User: A histidine sits in a loop of this cupin domain-containing protein from Hydrogenothermaceae, and a nanobody is modelled against it.

Target: MALKIYPVSEKFSSEKPISEKLIATDNMVVVHFYLKKGQKIPLHASKSDVFVTVLRGKGKFFYGSEEQYELLEIEDSLYYYPEEPHGFEAEEDMIVQAVIAPNPQKKIEL

Starting nanobody: EVQLVESGGGLVQAGGSLRLSCVASGITFGDSPQAWYRQPPGNERDWVATIFPDRTYYADSVKGRFTVSRDNAKNTLYLQMNSLEPEDTATYYCWDLEDMIWGQGTLVTVSS

Predicted starting complex, target first:
């Protein structure tokens, strides 16, 4: 049966970025990131495809290194390839929806 | 309160090895991914390695020389650093991706 998800606005913290998992199955994760201006999700890599969309604000979206980035604003999306190092930094208070597939925290079924 | 505490840094000669530890308190690592970063003097913090339950990832500059691992029973993340070079001189930080927290860092100095 379908689930209706209502993102909670204003989950920002002055101390650190906030992540909220909306959906987490073996096959996918949907998460909202809340970043105050200047906060960053530092560069990292995983096995998963990552699709990000800016729901509010704008920021730098790093790929490969922090010297390479795209500037994204509301309604812009970016796709990160598996194993590609990625991260992002808020240029103003920003909400990012990430769709991540498969779930990188689940072991490959043996 | 959630804390990450790095240790194991120090002075080492080029070609040497060092093992860093990051002990977590207030959280259980479980399946949460963790990572190592480093900040060379006067530079920005650079990514070193990320660990997930079934895979690890490394920056090109450390592949083949560094190994990230963890012991969930001890709630501890490790970074084994071999074949150290002066360019590896930095303060090393651990990061927990789910809780979005940093440790306070441990200094590694590699002398020529």
């Amino acid at each position: 049966m379908a689930l209706k998800i209502y993102p909670v606005s204003e989950k920002f913290s002055s101390e650190k970025p906030i992540s909220e998992k909306l959906i987490a199955t073996d096959n996918m994760v949907v998460v909202h990131f809340y970043l105050k201006k200047g906060q960053k999700i530092p560069l990292h890599a995983s096995k998963s495809d990552v699709f990000v969309t800016v729901l509010r604000g704008k920021g730098k979206f790093f790929y490969g290194s922090e010297e390479q980035y795209e500037l994204l604003e509301i309604e812009d999306s970016l796709y990160y390839y598996p194993e590609e190092p990625h991260g992002f930094e808020a240029e103003e208070d920003m909400i990012v929806q990430a769709v991540i597939a498969p779930n990188p925290q689940k072991k490959i079924e043996l | 309160e959630v804390q990450l505490v790095e240790s194991g840094g120090g002075l080492v000669q080029a070609g040497g090895s060092l093992r860093l530890s990051c002990v977590a308190s207030g959280i259980t690592f479980g399946d949460s991914p963790q990572a190592w970063y480093r900040q060379p003097p006067g530079n920005e913090r650079d990514w070193v390695a990320t660990i997930f339950p079934d895979r690890t990832y490394y920056a090109d500059s450390v592949k083949g020389r560094f190994t990230v691992s963890r012991d969930n029973a001890k709630n501890t993340l490790y970074l084994q650093m071999n074949s150290l070079e002066p360019e590896d001189t930095a303060t090393y930080y651990c990061w927990d991706l789910e809780d979005m927290i940093w440790g306070q860092g441990t200094l590694v100095t590699v002398s020529s």

What surrounds that histidine, and how are swaps judged?

Advisor: Target H44 belongs to a loop running from P42 to K47. The site also takes in the target's F33, I41, E83 and the stretch around Q105. Each swap's effect is inferred from how favorable a predicted interface looks, so structures and outcomes alike are computed, not measured. Nanobody numbering is sequential along the chain.

User: Take P to L at position 33, F to V at position 52 and M to I at position 100. Binder P33 rests on target Q105, F52 on target S46 and P104, and M100 on target P17, F33 and I41.

Advisor: The trio is predicted to be tolerated, ranking about level, so the starting design stays. Binder L33 reaches target H44, the smaller V52 only grazes the target, and I100 keeps the methionine's partners. Gains and losses may cancel.

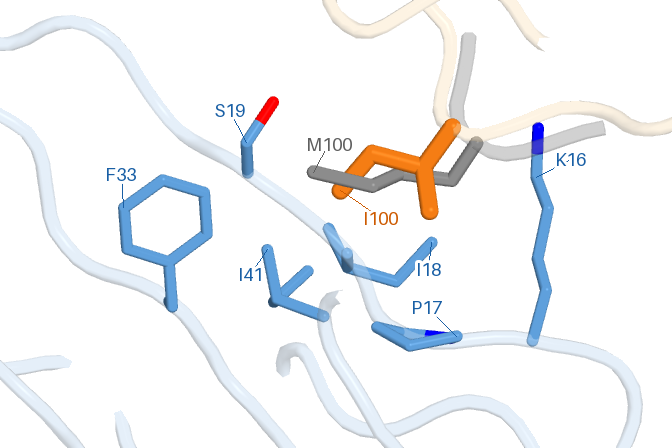
M to I at position 100 near target P17, F33 and I41, with the old side chain gray, the new one orange and the target blue. Dashes in these pictures mark polar contacts in a single prediction; a bond that most other predictions lack is treated as absent in the text.

User: What about S to R at position 32, in CDR1, with M to I at position 100? Binder S32 just brushes target Q105.

Advisor: This ranks far worse. No reliable binding arrangement emerges, so there are no contacts to explain why.

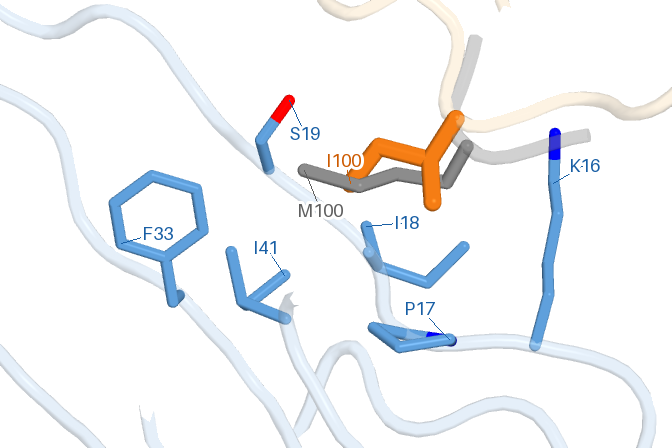
M to I at position 100 beside target P17, F33 and I41.

User: And P to A at position 53, in CDR2, with M to I at position 100? Binder P53 lies against target Q105.

Advisor: The pair is predicted to be very damaging, and the nanobody's placement is again uncertain. Both this variant and the previous one carry I100, but so does the tolerated one, so blame is unclear.

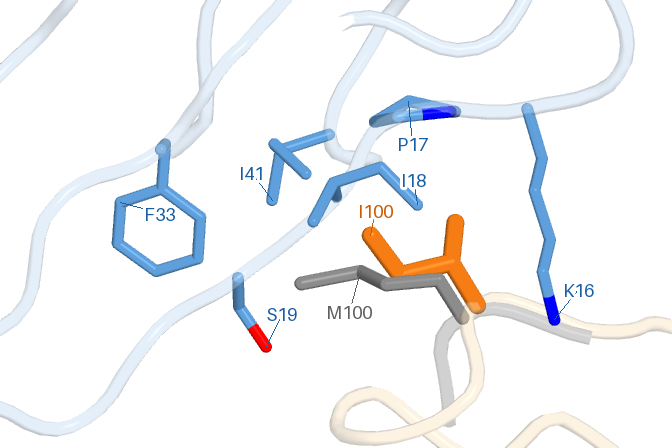
M to I at position 100, with target K16, P17 and F33.

User: Next come D to S at position 31, P to V at position 33 and I to Y at position 101. Binder D31 skims target Q105, P33 leans on it, and I101 grazes target K16.

Advisor: These are predicted to destabilize the complex severely. With no dependable model of the interface, the cause stays open.

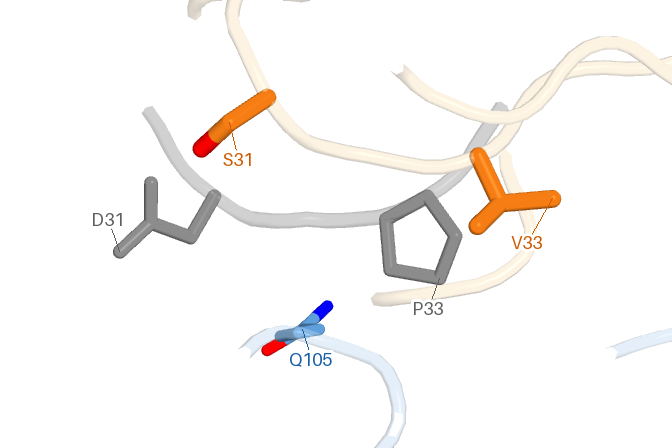
D to S at position 31 and P to V at position 33 near target Q105.

User: Consider S to R at position 32, R to D at position 55 and Y to F at position 57. In CDR2, R55 forms a salt bridge with target E83, while Y57 covers target A45, S46, K47 and E83 and hydrogen-bonds to the K47 backbone.

Advisor: This ranks far better and becomes the best design so far. Binder D55 takes over from D54 in a salt bridge with target K47, F57 keeps the ring's packing without the hydrogen bond, and R32 remains peripheral. An acid may suit the neighborhood of that lysine better than an arginine does, though no swap is isolated.

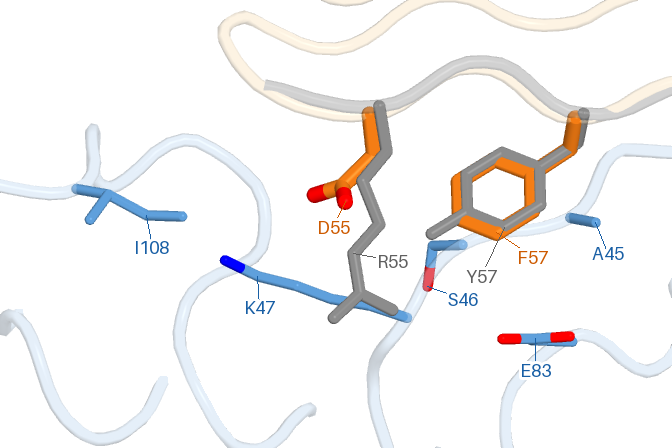
Y to F at position 57 and R to D at position 55 by target K47 and E83.

User: From there, how about L to F at position 97, D to E at position 99 and M to I at position 100? In CDR3, L97 touches target H44, D99 has a backbone hydrogen bond with target K16, and M100 spans target P17, F33 and I41.

Advisor: The variant ranks worse and is dropped. Binder F97 still meets target H44 and E99 adds a salt bridge to target K16, but I100 keeps only target P17. The lost nonpolar packing may outweigh the new charge pair.

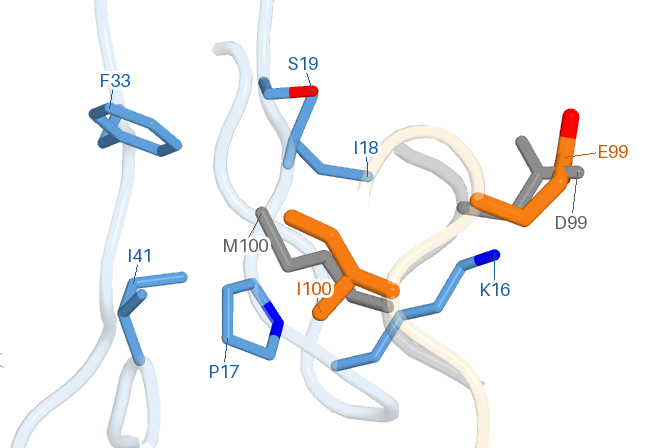
M to I at position 100 and D to E at position 99 near target K16 and P17.

User: What of P to F at position 33, F to Y at position 52 and L to I at position 97? Binder P33 meets target Q105, F52 covers target S46, P104 and Q105, and L97 touches target H44.

Advisor: A heavy loss of stability is predicted. Binder F33 and I97 both contact target H44, while Y52 loses target S46. Two enlarged side chains might crowd this region, though the contacts don't establish that.

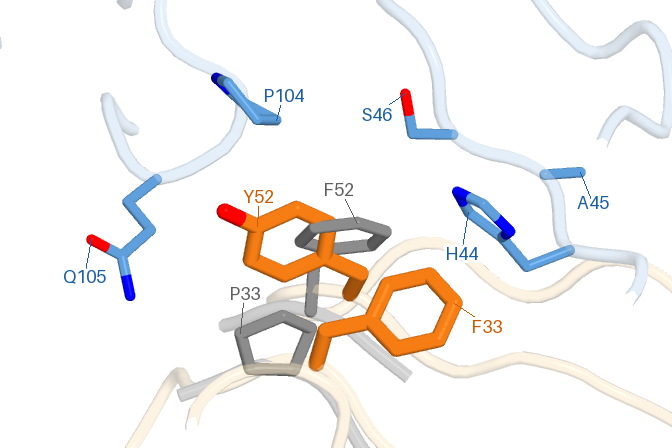
F to Y at position 52 and P to F at position 33 around target H44 and Q105.

User: Now D to G at position 31, D to N at position 55 and F to Y at position 57. Binder D31 pairs with target K107, D55 with target K47, and F57 lies over target A45 to K47 and E83.

Advisor: It ranks far worse. Both salt bridges disappear, although binder Y57 regains its hydrogen bond and D54 pairs with target K47 again. Asparagine has aspartate's shape without its charge, so the charge at 55 may matter.

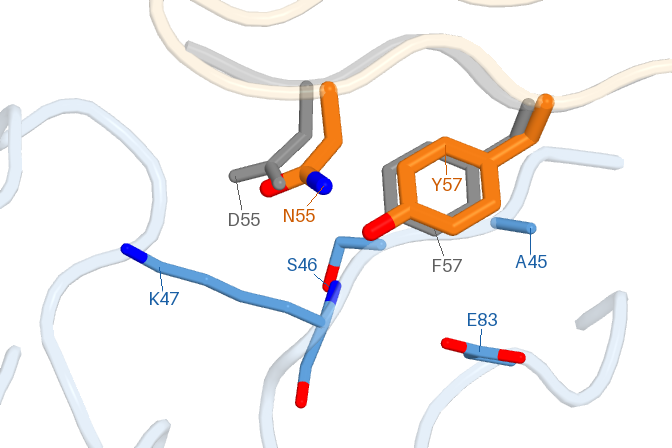
F to Y at position 57 and D to N at position 55 beside target K47 and E83.

User: Suppose P to L at position 53, D to S at position 54 and F to L at position 57. Binder P53 touches target Q105 and K107, D54 touches target K107 and I108, and F57 covers the same loop.

Advisor: That is predicted to be highly damaging. Binder L53 and S54 both lose target K107, and S54 lacks the aspartate's hydrogen bond to the target I108 backbone. L57 keeps the ring's partners, but perhaps fits them less closely.

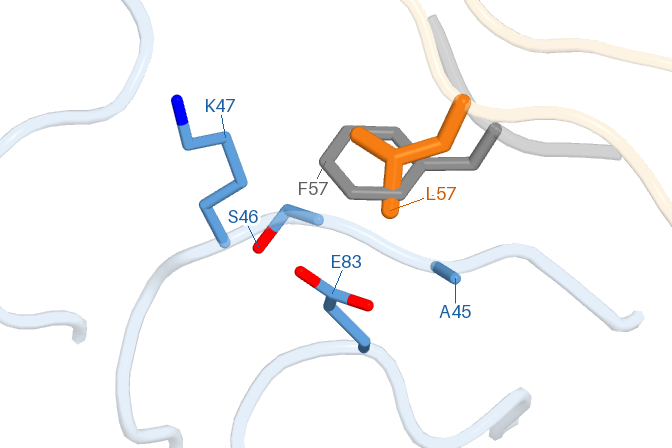
F to L at position 57 against target A45, S46, K47 and E83.

User: How do F to L at position 52, D to E at position 54 and L to Y at position 97 fare? The old residues touch the target around P104, K107 and H44, respectively.

Advisor: Together they rank worse. Binder Y97 extends to target F33 and I41, yet L52 loses target Q105, E54 packs less on target I108, and E98 loses its backbone hydrogen bond with target S19. The bulkier tyrosine could be nudging CDR3 aside.

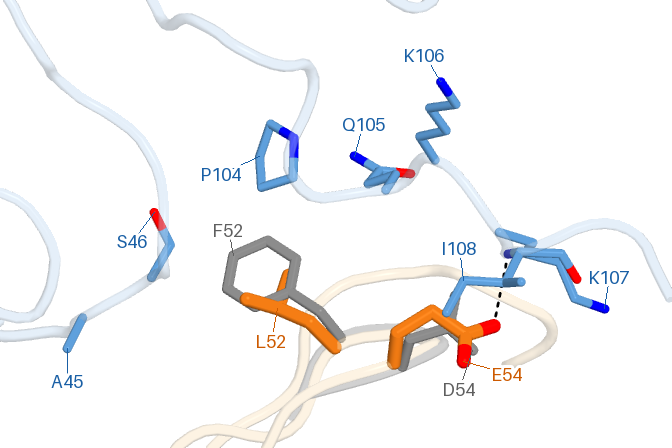
F to L at position 52 and D to E at position 54 near target P104 and K107.

User: And F to E at position 52 with F to G at position 57? Both rings rest on the target around S46.

Advisor: They are predicted to destabilize the complex greatly. Binder E52 hydrogen-bonds to target S46 and the K47 backbone, but G57 makes no lasting contact, and D55 loses its salt bridge and sits near the like-charged target E83. Polar bonds apparently cannot replace that packing.

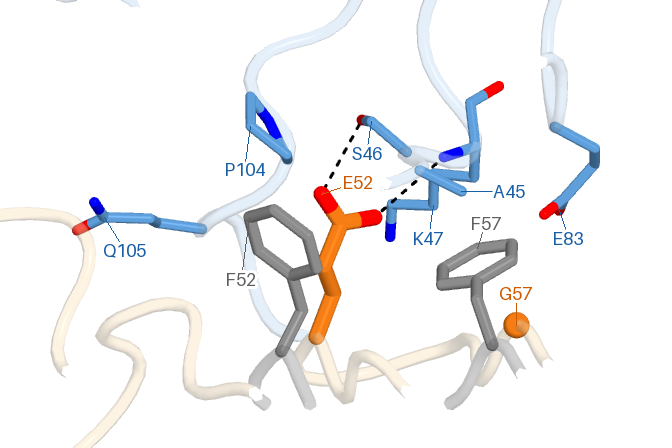
F to E at position 52 and F to G at position 57 by target S46, K47 and E83.

User: What happens with D to S at position 55 and M to I at position 100? Binder D55 pairs with target K47, and M100 sits on target P17, F33 and I41.

Advisor: The design ranks far worse. Binder I100 keeps those partners, while S55 hardly reaches target K47. That points to the lost acid, even though binder D54 picks up the salt bridge.

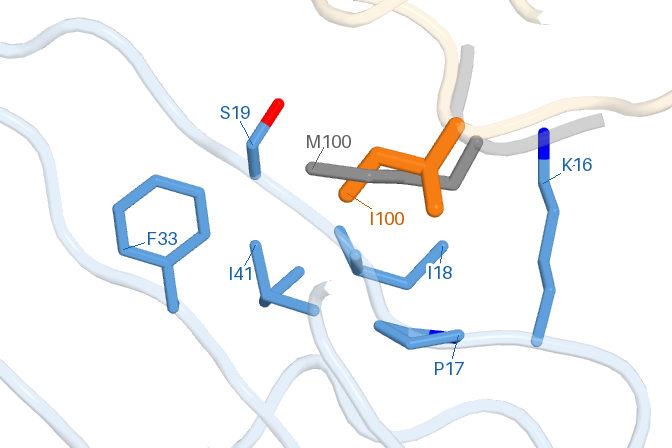
M to I at position 100 facing target P17, F33 and I41.

User: Take P to L at position 33 and L to N at position 97, where the binder touches target Q105 and H44, respectively.

Advisor: They are predicted to be tolerated, with no real change in rank, and are not kept. Binder N97 leaves target H44 and only brushes target I41, while L33 moves onto the histidine. One leucine may stand in for the other.

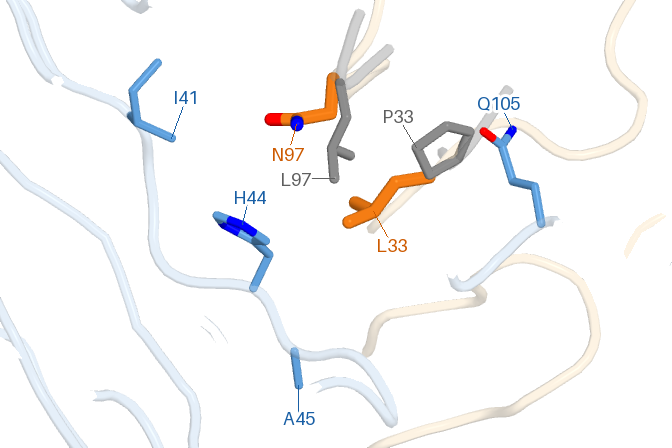
P to L at position 33 and L to N at position 97 around target H44.

User: Then R to Y at position 32, D to S at position 54 and D to G at position 55? Binder R32 grazes target Q105, D54 touches target K107 and I108, and D55 pairs with target K47.

Advisor: The prediction is severe damage. Binder Y32 stays marginal, S54 shifts to target K47 and P104, hydrogen-bonding to the latter's backbone, and G55 loses contact. Stripping both acids from a lysine-rich surface is a plausible cause.

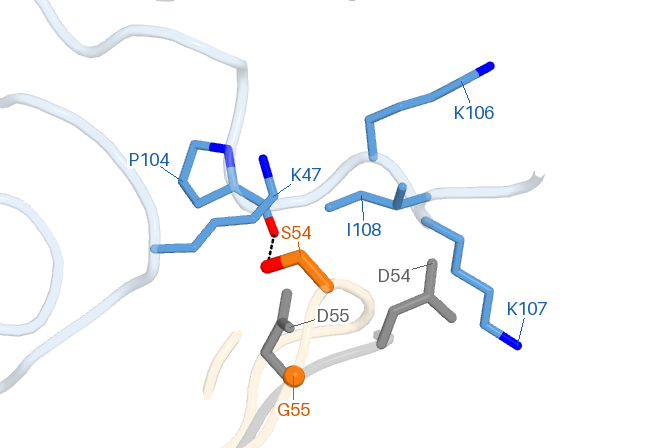
D to S at position 54 and D to G at position 55 near target K47, P104 and K107.

User: What about T to N at position 28 with M to I at position 100? Binder T28 has no consistent target contact, and M100 occupies its usual patch.

Advisor: This ranks worse. Binder N28 also stays clear, and I100 holds target P17 and I41 but loses target F33. Branched isoleucine may reach across the patch less reliably than flexible methionine.

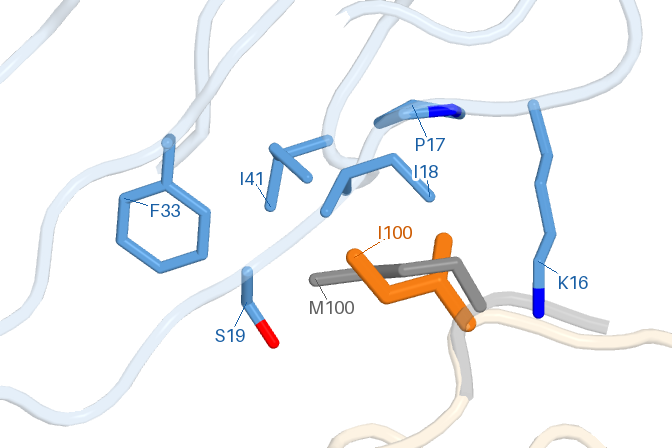
M to I at position 100 among target P17, F33 and I41.

User: Consider D to G at position 31, P to L at position 33 and F to V at position 52. Binder D31 pairs with target K107, P33 touches target Q105, and F52 covers target S46, P104 and Q105.

Advisor: The combination is predicted to be advantageous, making it the best design so far. Binder G31 forms a backbone-to-backbone hydrogen bond with target K106, L33 spans target H44 and Q105, V52 makes only light contact, and D54 gains a salt bridge with target K106. The loops seem to resettle together, since none of these swaps brought a gain in earlier company.

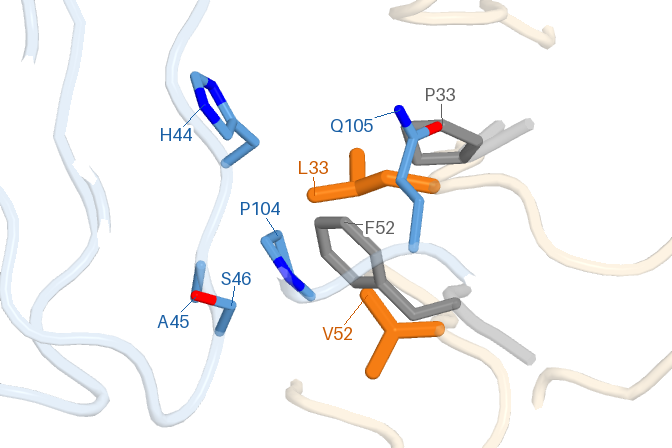
F to V at position 52 and P to L at position 33 near target H44, P104 and Q105.

User: On that design, take G to R at position 30, F to V at position 57 and D to N at position 99. Binder G30 skims target K106 and I108, F57 covers target A45 to K47 and E83, and D99 bonds through its backbone to target K16.

Advisor: It ranks worse and is set aside. Binder R30 only grazes target I108 and N99 keeps the backbone bond, but V57 loses target K47. Valine is probably too short to replace the ring.

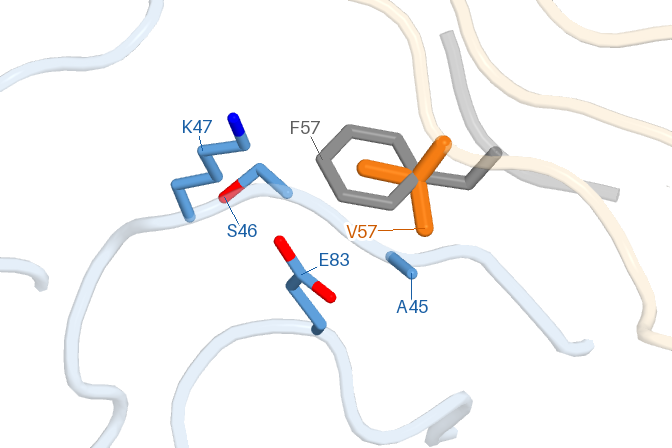
F to V at position 57 beside target A45, S46, K47 and E83.

User: And F to I at position 29 with P to A at position 53? Binder F29 makes no regular target contact, and P53 rests on target Q105 and K106.

Advisor: These are predicted to stabilize the complex and are kept. Binder I29 stays off the target, A53 retains target Q105, and V52 settles onto target S46 and P104, though G31 and L33 lose their hydrogen bonds. Removing proline may let CDR2 adjust, but A53 also appeared in a far worse variant, so any benefit likely depends on context.

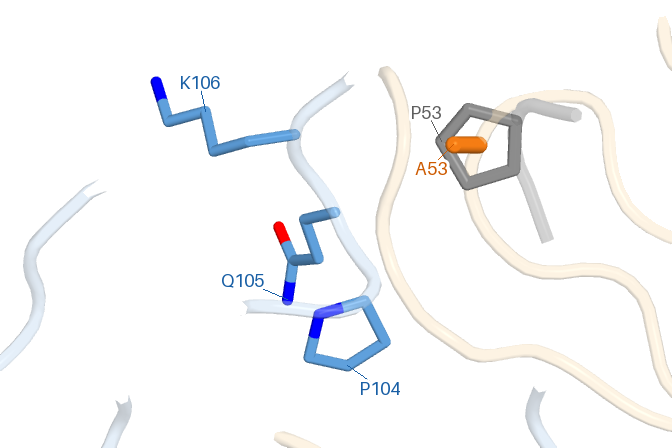
P to A at position 53 near target P104, Q105 and K106.

User: Which design is best overall, and what does this target want?

Advisor: That last variant, which ranks far better than the start: EVQLVESGGGLVQAGGSLRLSCVASGITIGGRLQAWYRQPPGNERDWVATIVADDTFYADSVKGRFTVSRDNAKNTLYLQMNSLEPEDTATYYCWDLEDMIWGQGTLVTVSS

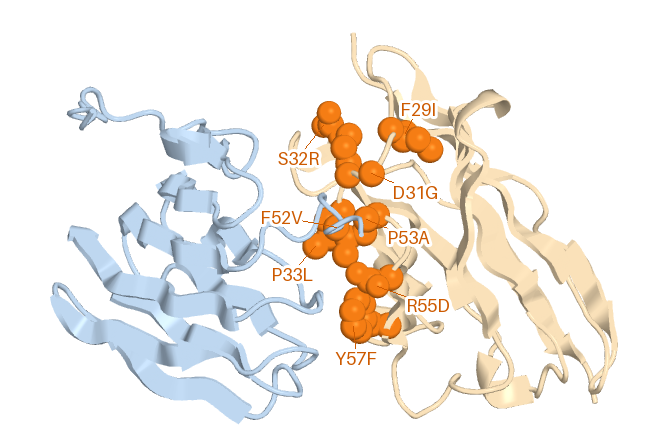
The whole final complex, target pale blue and binder pale orange, with side chains that differ from the start as orange spheres.

The predictions favor an aspartate at binder position 55 for target K47, a phenylalanine at 57 over target A45 to K47 and E83, and an aspartate at 54 near target K107. They also favor methionine at 100 on target P17, F33 and I41. Leucine at 33 suits target H44, alongside small nonpolar residues at 52 and 53 facing target P104 and Q105.

Binder Y37, W47, W95 and W102 pack along the target's histidine loop, and E98 pairs with target K21, but none is varied, so their importance is untested.

The predictions argue against removing the acid at 55, shrinking the ring at 57, or placing tyrosine or glutamate at 52. Because the swaps come in groups, these preferences are best read as belonging to combinations.